The target is beta-microseminoprotein.

Target sequence: MKSLLGTLVVLATFVTLCNSQCYLIPNKNVALNECQDLDGVSHPLNSVWKTKDCKECTCGQDAISCCNTAAIPVDYDTDKCQKIFNTETCTFTVVEKKDPGKTCAVTGWVL

Starting binder: NRELLIILVLIFVIYNLYLAFMLKKAGVKEQLKLYKDAKKFHKKMKRIVKKEYPDDDDEDVKVLKRATRIMISFMEQQIDRLN

Every structure and every verdict on binding here comes from computation, not experiment.

## Candidate 1

Q: Say we engineer V13S into the binder's first helix. Predicted gain, loss, or no real change in binding?

A: No real change. Valine lies against target Leu8 and Ala12, while the smaller serine reaches only Leu8. That contact with Ala12 seems dispensable, and the starting design remains the reference.

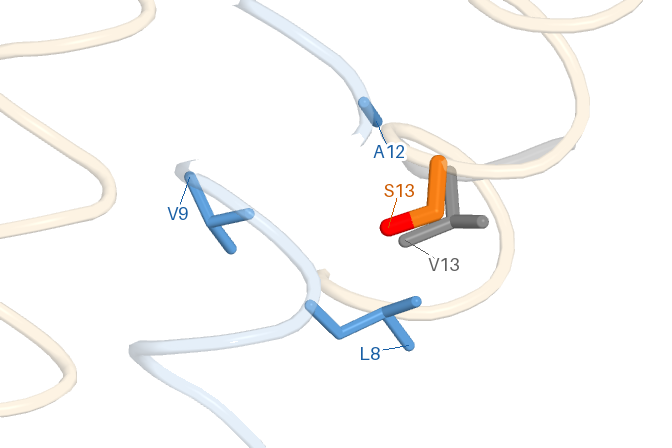
V13S beside target Leu8, Val9 and Ala12, with the old side chain gray, the new one orange and target residues blue. These views use one predicted model apiece and draw its polar contacts as dashes; a bond that most other predictions lack is treated as absent in the text.

## Candidate 2

Q: Would R2Q be expected to help or hurt the interaction?

A: Neither, really. At the start of the first helix, arginine and glutamine both merely graze target Leu5, so the charge probably contributes little.

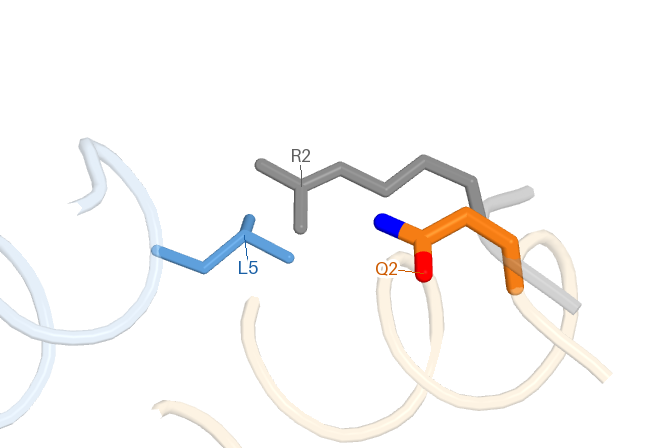
R2Q near target Leu5.

## Candidate 3

Q: Pick the word for the Y35L variant's predicted binding: stronger or weaker?

A: Neither; about equal. Tyrosine in the second helix rests on target Ser20, whereas leucine finds no lasting partner. The ring appears optional.

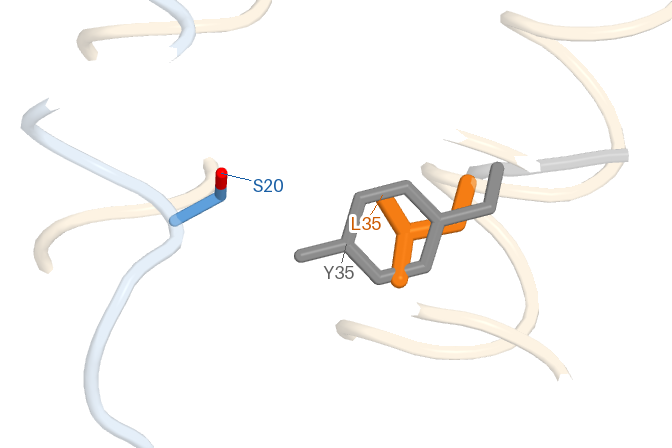
Y35L near target Ser20.

## Candidate 4

Q: How does H42Y/Q77K look for modelled binding?

A: Unremarkable, with binding unchanged, although the pose shifts. Second-helix position 42 has no stable target contact either way. In the third helix, glutamine touches target Ile72 and Phe92 and hydrogen-bonds to Lys83. Lysine instead bonds to target Thr58 and the backbones of Glu56 and Ser65, perhaps avoiding the like charge of Lys83.

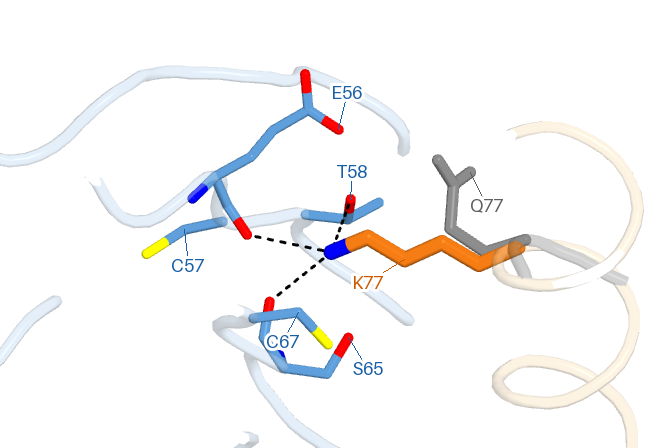
Q77K, with the old binder laid onto the new pose, near target Glu56, Thr58 and Ser65.

## Candidate 5

Q: Suppose we put F12Y/K24R into the first helix. Does the prediction show a gain, a loss, or no real change?

A: Gain. Tyrosine keeps phenylalanine's contact with target Val9 and adds a hydrogen bond to Thr13. Arginine lies against target Asn19, as lysine does, but also hydrogen-bonds to it. Binder Asn16 gains a further bond to target Thr16. Adding polar partners while keeping the packing plausibly helps, though neither swap can claim the credit alone. This becomes the reference.

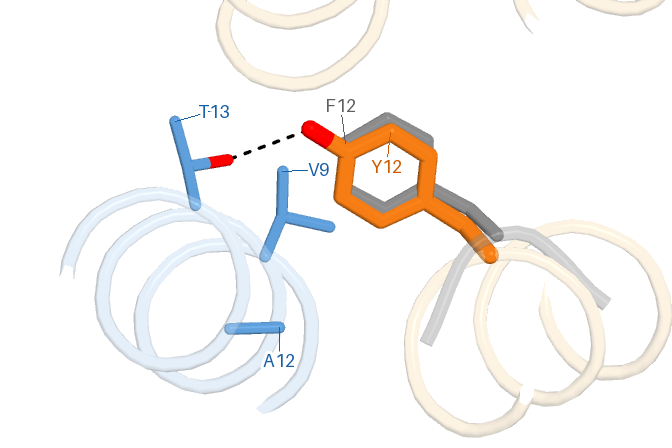
F12Y beside target Val9, Ala12 and Thr13.

## Candidate 6

Q: Would M71A/F74W help or hurt predicted binding?

A: Hurt, and badly. In the reference's third helix, Met71 covers target Thr13, Thr16 and Leu17, and Phe74 meets Leu17, Ser20 and Val110. The variant cannot be placed reliably, so its contacts are unknown. Alanine may leave a hollow, tryptophan may crowd the site, or both.

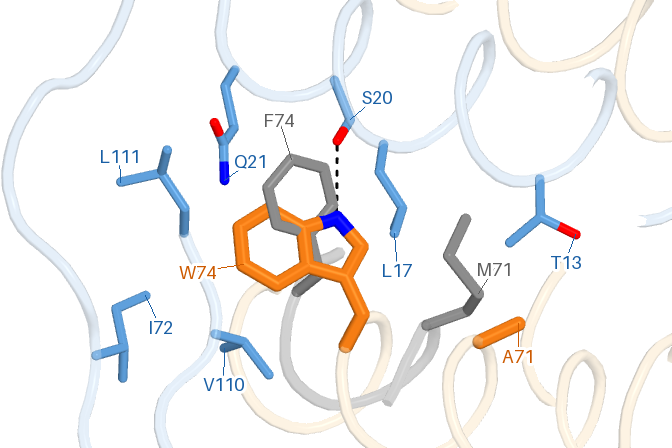
M71A/F74W with target Thr13, Leu17, Ser20 and Val110.

## Candidate 7

Q: Is the L23V/F74I variant predicted to bind more strongly or more weakly?

A: Neither; about equal. First-helix position 23 only skims the target with either residue. Isoleucine at 74 keeps target Leu17 and trades Ser20 and Val110 for Ile72, suggesting that this hydrophobic site does not require a ring.

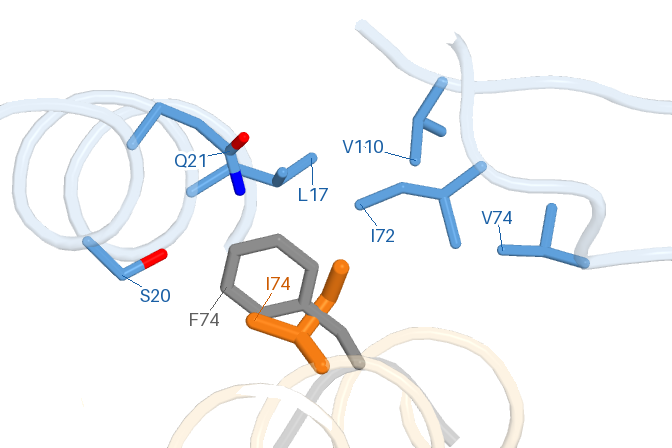
F74I among target Leu17, Ser20, Ile72 and Val110.

## Candidate 8

Q: How does N16H/V28L look in the binding prediction?

A: Unremarkable, with binding unchanged. Histidine preserves asparagine's hydrogen bonds to target Thr16 and adds one to the backbone of Ala12. In the second helix, leucine keeps valine's contact with target Tyr23 and also reaches Leu38. The extra contacts bring no evident benefit.

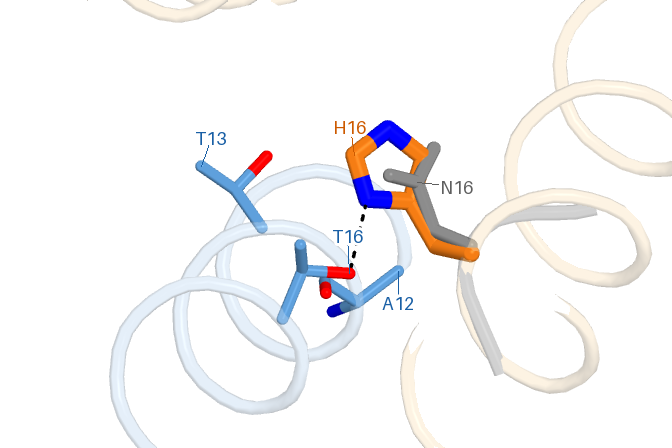
N16H beside target Ala12, Thr13 and Thr16.

## Candidate 9

Q: Say we introduce Q77A. Gain, loss, or no real change in computed binding?

A: No real change. Alanine gives up the hydrogen bond to target Lys83, but still touches Ile72 and picks up Phe92. Glutamine's neutral bond seems to be worth little.

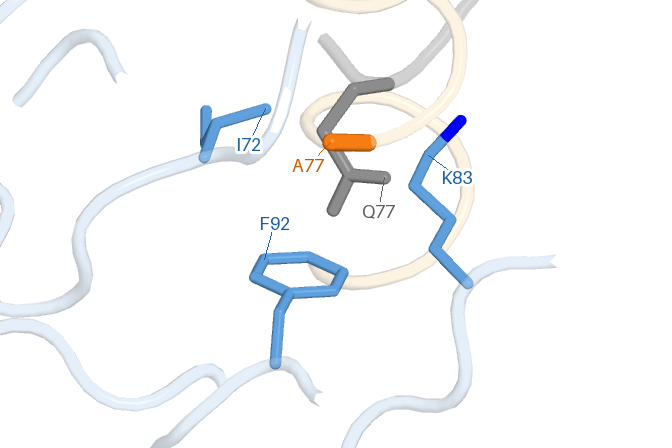
Q77A near target Ile72, Lys83 and Phe92.

## Candidate 10

Q: Should we expect A20P to help or hurt the interaction?

A: Hurt. Alanine sits against target Val15 and Asn19, and proline against Thr16 and Asn19. Nearby, binder Asn16 loses a hydrogen bond to target Thr16, and binder Leu19 loses touch with it. Proline lacks the backbone NH that a helix relies on, so it probably distorts this stretch of the first helix.

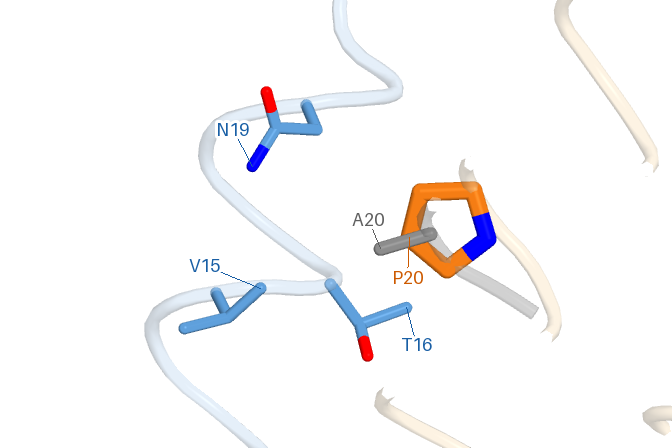
A20P beside target Val15, Thr16 and Asn19.

## Candidate 11

Q: Choose the word for predicted binding with N16S/R24Y: stronger or weaker?

A: Weaker. The shorter serine retains target Ala12 and the backbone hydrogen bond with Thr16, but drops the other bond to Thr16. Tyrosine only brushes target Asn19, where arginine packs and bonds. Either loss could be responsible.

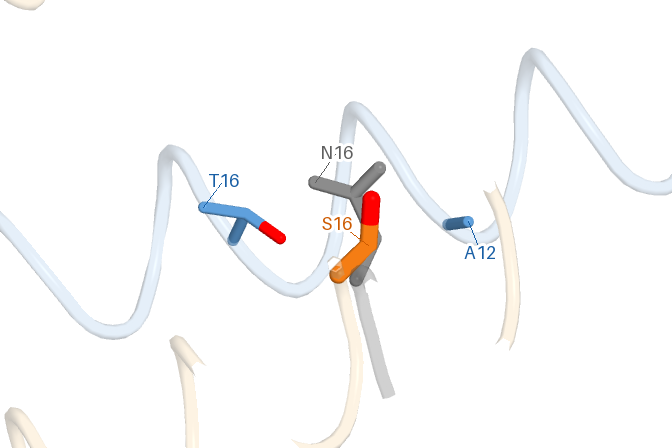
N16S beside target Ala12 and Thr16.

## Candidate 12

Q: How does V63I look for predicted binding?

A: Unremarkable, with binding unchanged. Both residues lie against target Gly6 and Val9 from the third helix. The added carbon fits but finds no new partner.

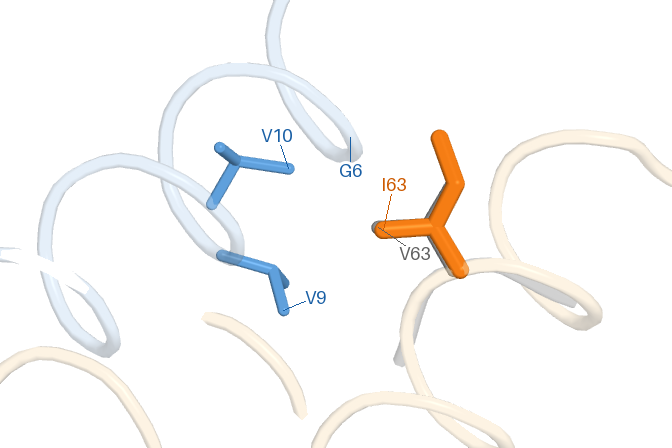
V63I beside target Gly6, Val9 and Val10.

## Candidate 13

Q: Now we build in L64Q. Predicted gain, loss, or no real change?

A: No real change. Glutamine rests on target Val9 just as leucine does, so this third-helix position appears to tolerate a polar tip.

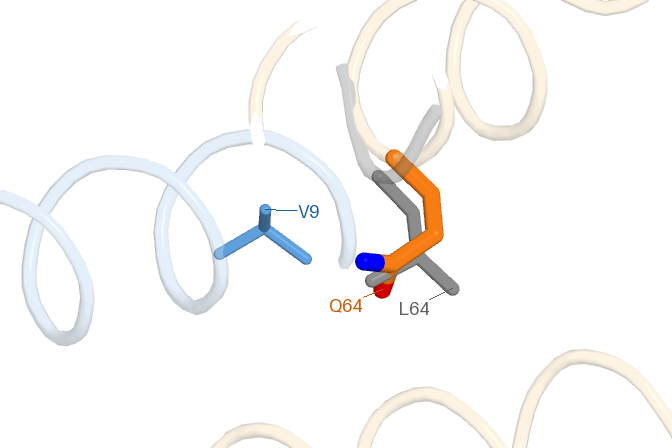
L64Q beside target Val9.

## Candidate 14

Q: Would L64I/I70E help or hurt the modelled interaction?

A: Hurt. Position 64 still meets target Val9. Further along the helix, Ile70 leans on target Val74 and Asp75, but glutamate holds no stable contact, and binder Met71 loses target Leu17. An acid beside a hydrophobic residue and another acid is the likelier culprit, though it is not tested alone.

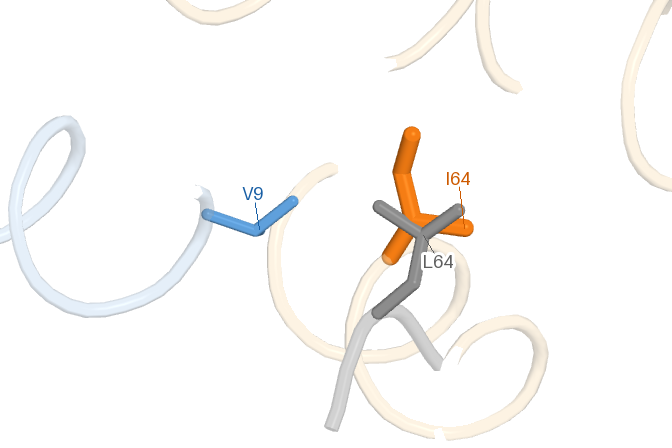
L64I beside target Val9.

## Candidate 15

Q: Stronger or weaker: which describes the A67L variant's expected binding?

A: Neither; about equal. From the third helix, alanine hardly reaches target Val9 and Thr13, while leucine presses against both and Val10. The contacts do not explain why filling this space earns nothing.

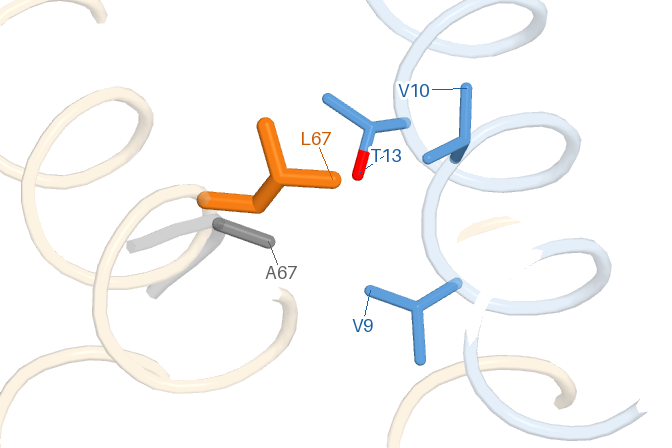
A67L beside target Val9, Val10 and Thr13.

## Candidate 16

Q: How does N16I/Q31I look for computed binding?

A: Poor; binding deteriorates, and the pose shifts. Ile16 touches target Ala12, Thr13 and Thr16, but can hydrogen-bond only through its backbone. In the second helix, Gln31 bonds to the backbone of target Cys22 and rests on Tyr23, whereas isoleucine meets Leu111. Losing these polar side chains may loosen the original alignment.

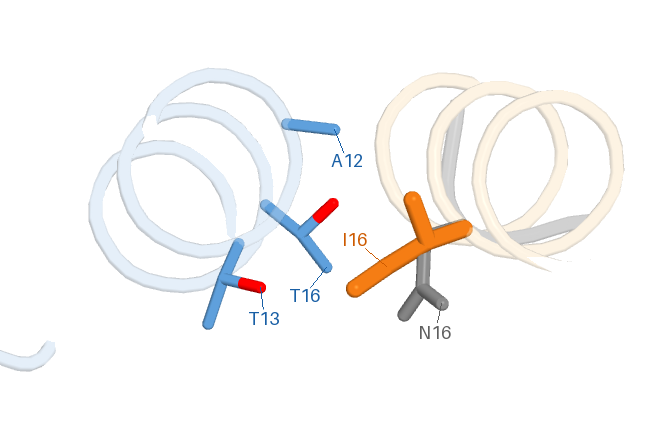
N16I, with the old binder laid onto the new pose, beside target Ala12, Thr13 and Thr16.

## Candidate 17

Q: Say we engineer S73N/Q77E into the third helix. Gain, loss, or no real change in predicted binding?

A: Gain, and a large one. Serine only skims target Pro73 and Val74, while the longer asparagine packs against Val74 and hydrogen-bonds to its backbone. Glutamate turns the hydrogen bond with target Lys83 into a salt bridge and lies against Ile72 and Phe92. Charge pairing would explain why neither lysine nor alanine brings a gain at 77, but the two swaps share the credit. This is the new reference.

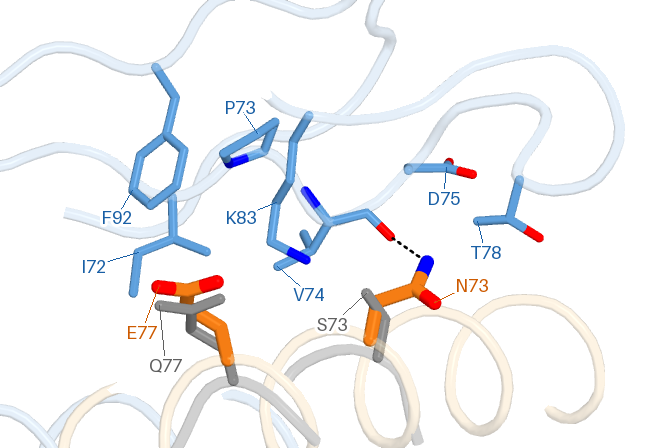
S73N/Q77E with target Ile72, Val74, Lys83 and Phe92.

## Candidate 18

Q: Is L17H/I70F expected to help or hurt?

A: Hurt. In the first helix, histidine keeps leucine's contact with target Val15 and adds Ala12. Phenylalanine at 70 leaves target Val74 and Asp75 for Thr13 and Leu17. Binder Met71 loses that leucine, and binder Arg69 loses its salt bridge to target Asp75. The ring may displace its neighbours, though histidine could also contribute.

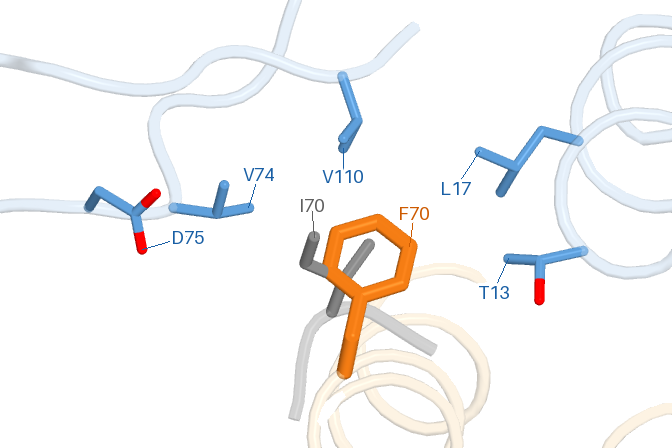
I70F among target Thr13, Leu17, Val74 and Asp75.

## Candidate 19

Q: Pick the word for the Y35H variant's predicted binding: stronger or weaker?

A: Stronger. Tyrosine rests on target Ser20 and bonds to its backbone, while histidine only grazes it. Elsewhere, binder Lys25 gains target Leu24 and binder Gln78 bonds to target Asn68, while binder Arg24 loses its bond to target Asn19. Leucine also lets go of Ser20, without benefit, so the local contacts do not explain this gain. The swap joins the reference.

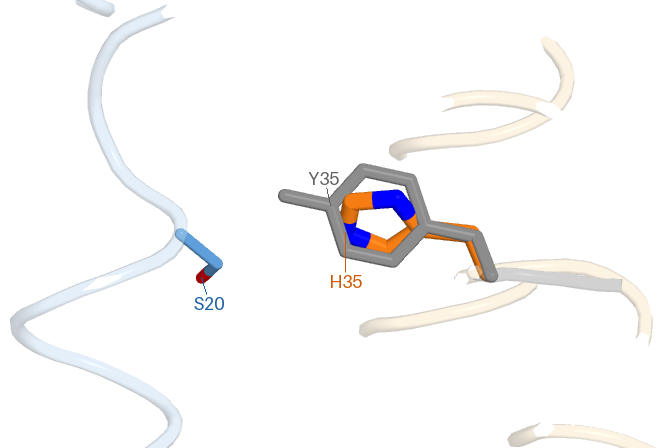
Y35H near target Ser20.

## What the target wants

The best design carries F12Y/K24R/Y35H/S73N/Q77E and is predicted to bind far better than the starting binder.

Final binder: NRELLIILVLIYVIYNLYLAFMLRKAGVKEQLKLHKDAKKFHKKMKRIVKKEYPDDDDEDVKVLKRATRIMINFMEEQIDRLN

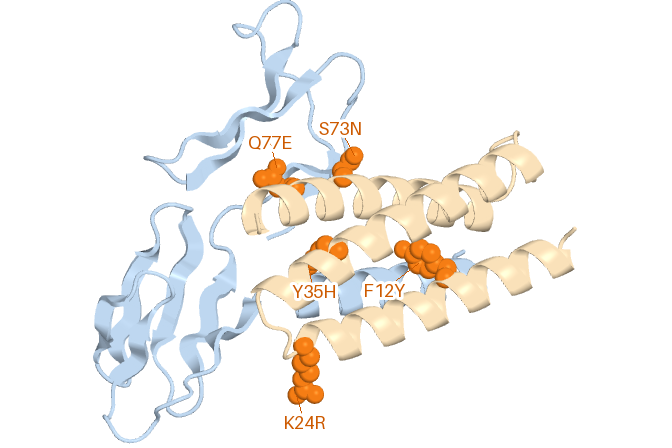
The final complex, with the target pale blue, the binder pale orange and the side chains changed from the start shown as orange spheres.

The predictions favor a hydrophobic surface along the target helix that runs from Leu5 to Ser20. Binder Leu5, Ile6, Val9 and Val63 cover its beginning. Met71 and a medium-sized hydrophobic residue at 74, phenylalanine or isoleucine, cover target Leu17, and binder Ile70 meets target Val74.

Around that surface, they favor polar side chains with matching partners: tyrosine at 12 for target Thr13, asparagine or histidine at 16 for target Thr16, asparagine at 73 for the backbone of target Val74, and glutamate at 77 for target Lys83. Binder Arg66 and Arg69 pair with target Asp75. Histidine is favored at 35 for unclear reasons, while binder positions 2, 13, 63, 64 and 67 tolerate the swaps tried without improving.

The predictions disfavor proline at 20 and, most sharply, shrinking 71 while enlarging 74. They also argue against glutamate or phenylalanine at 70, and against serine or isoleucine at 16, although each of these is seen only alongside another swap.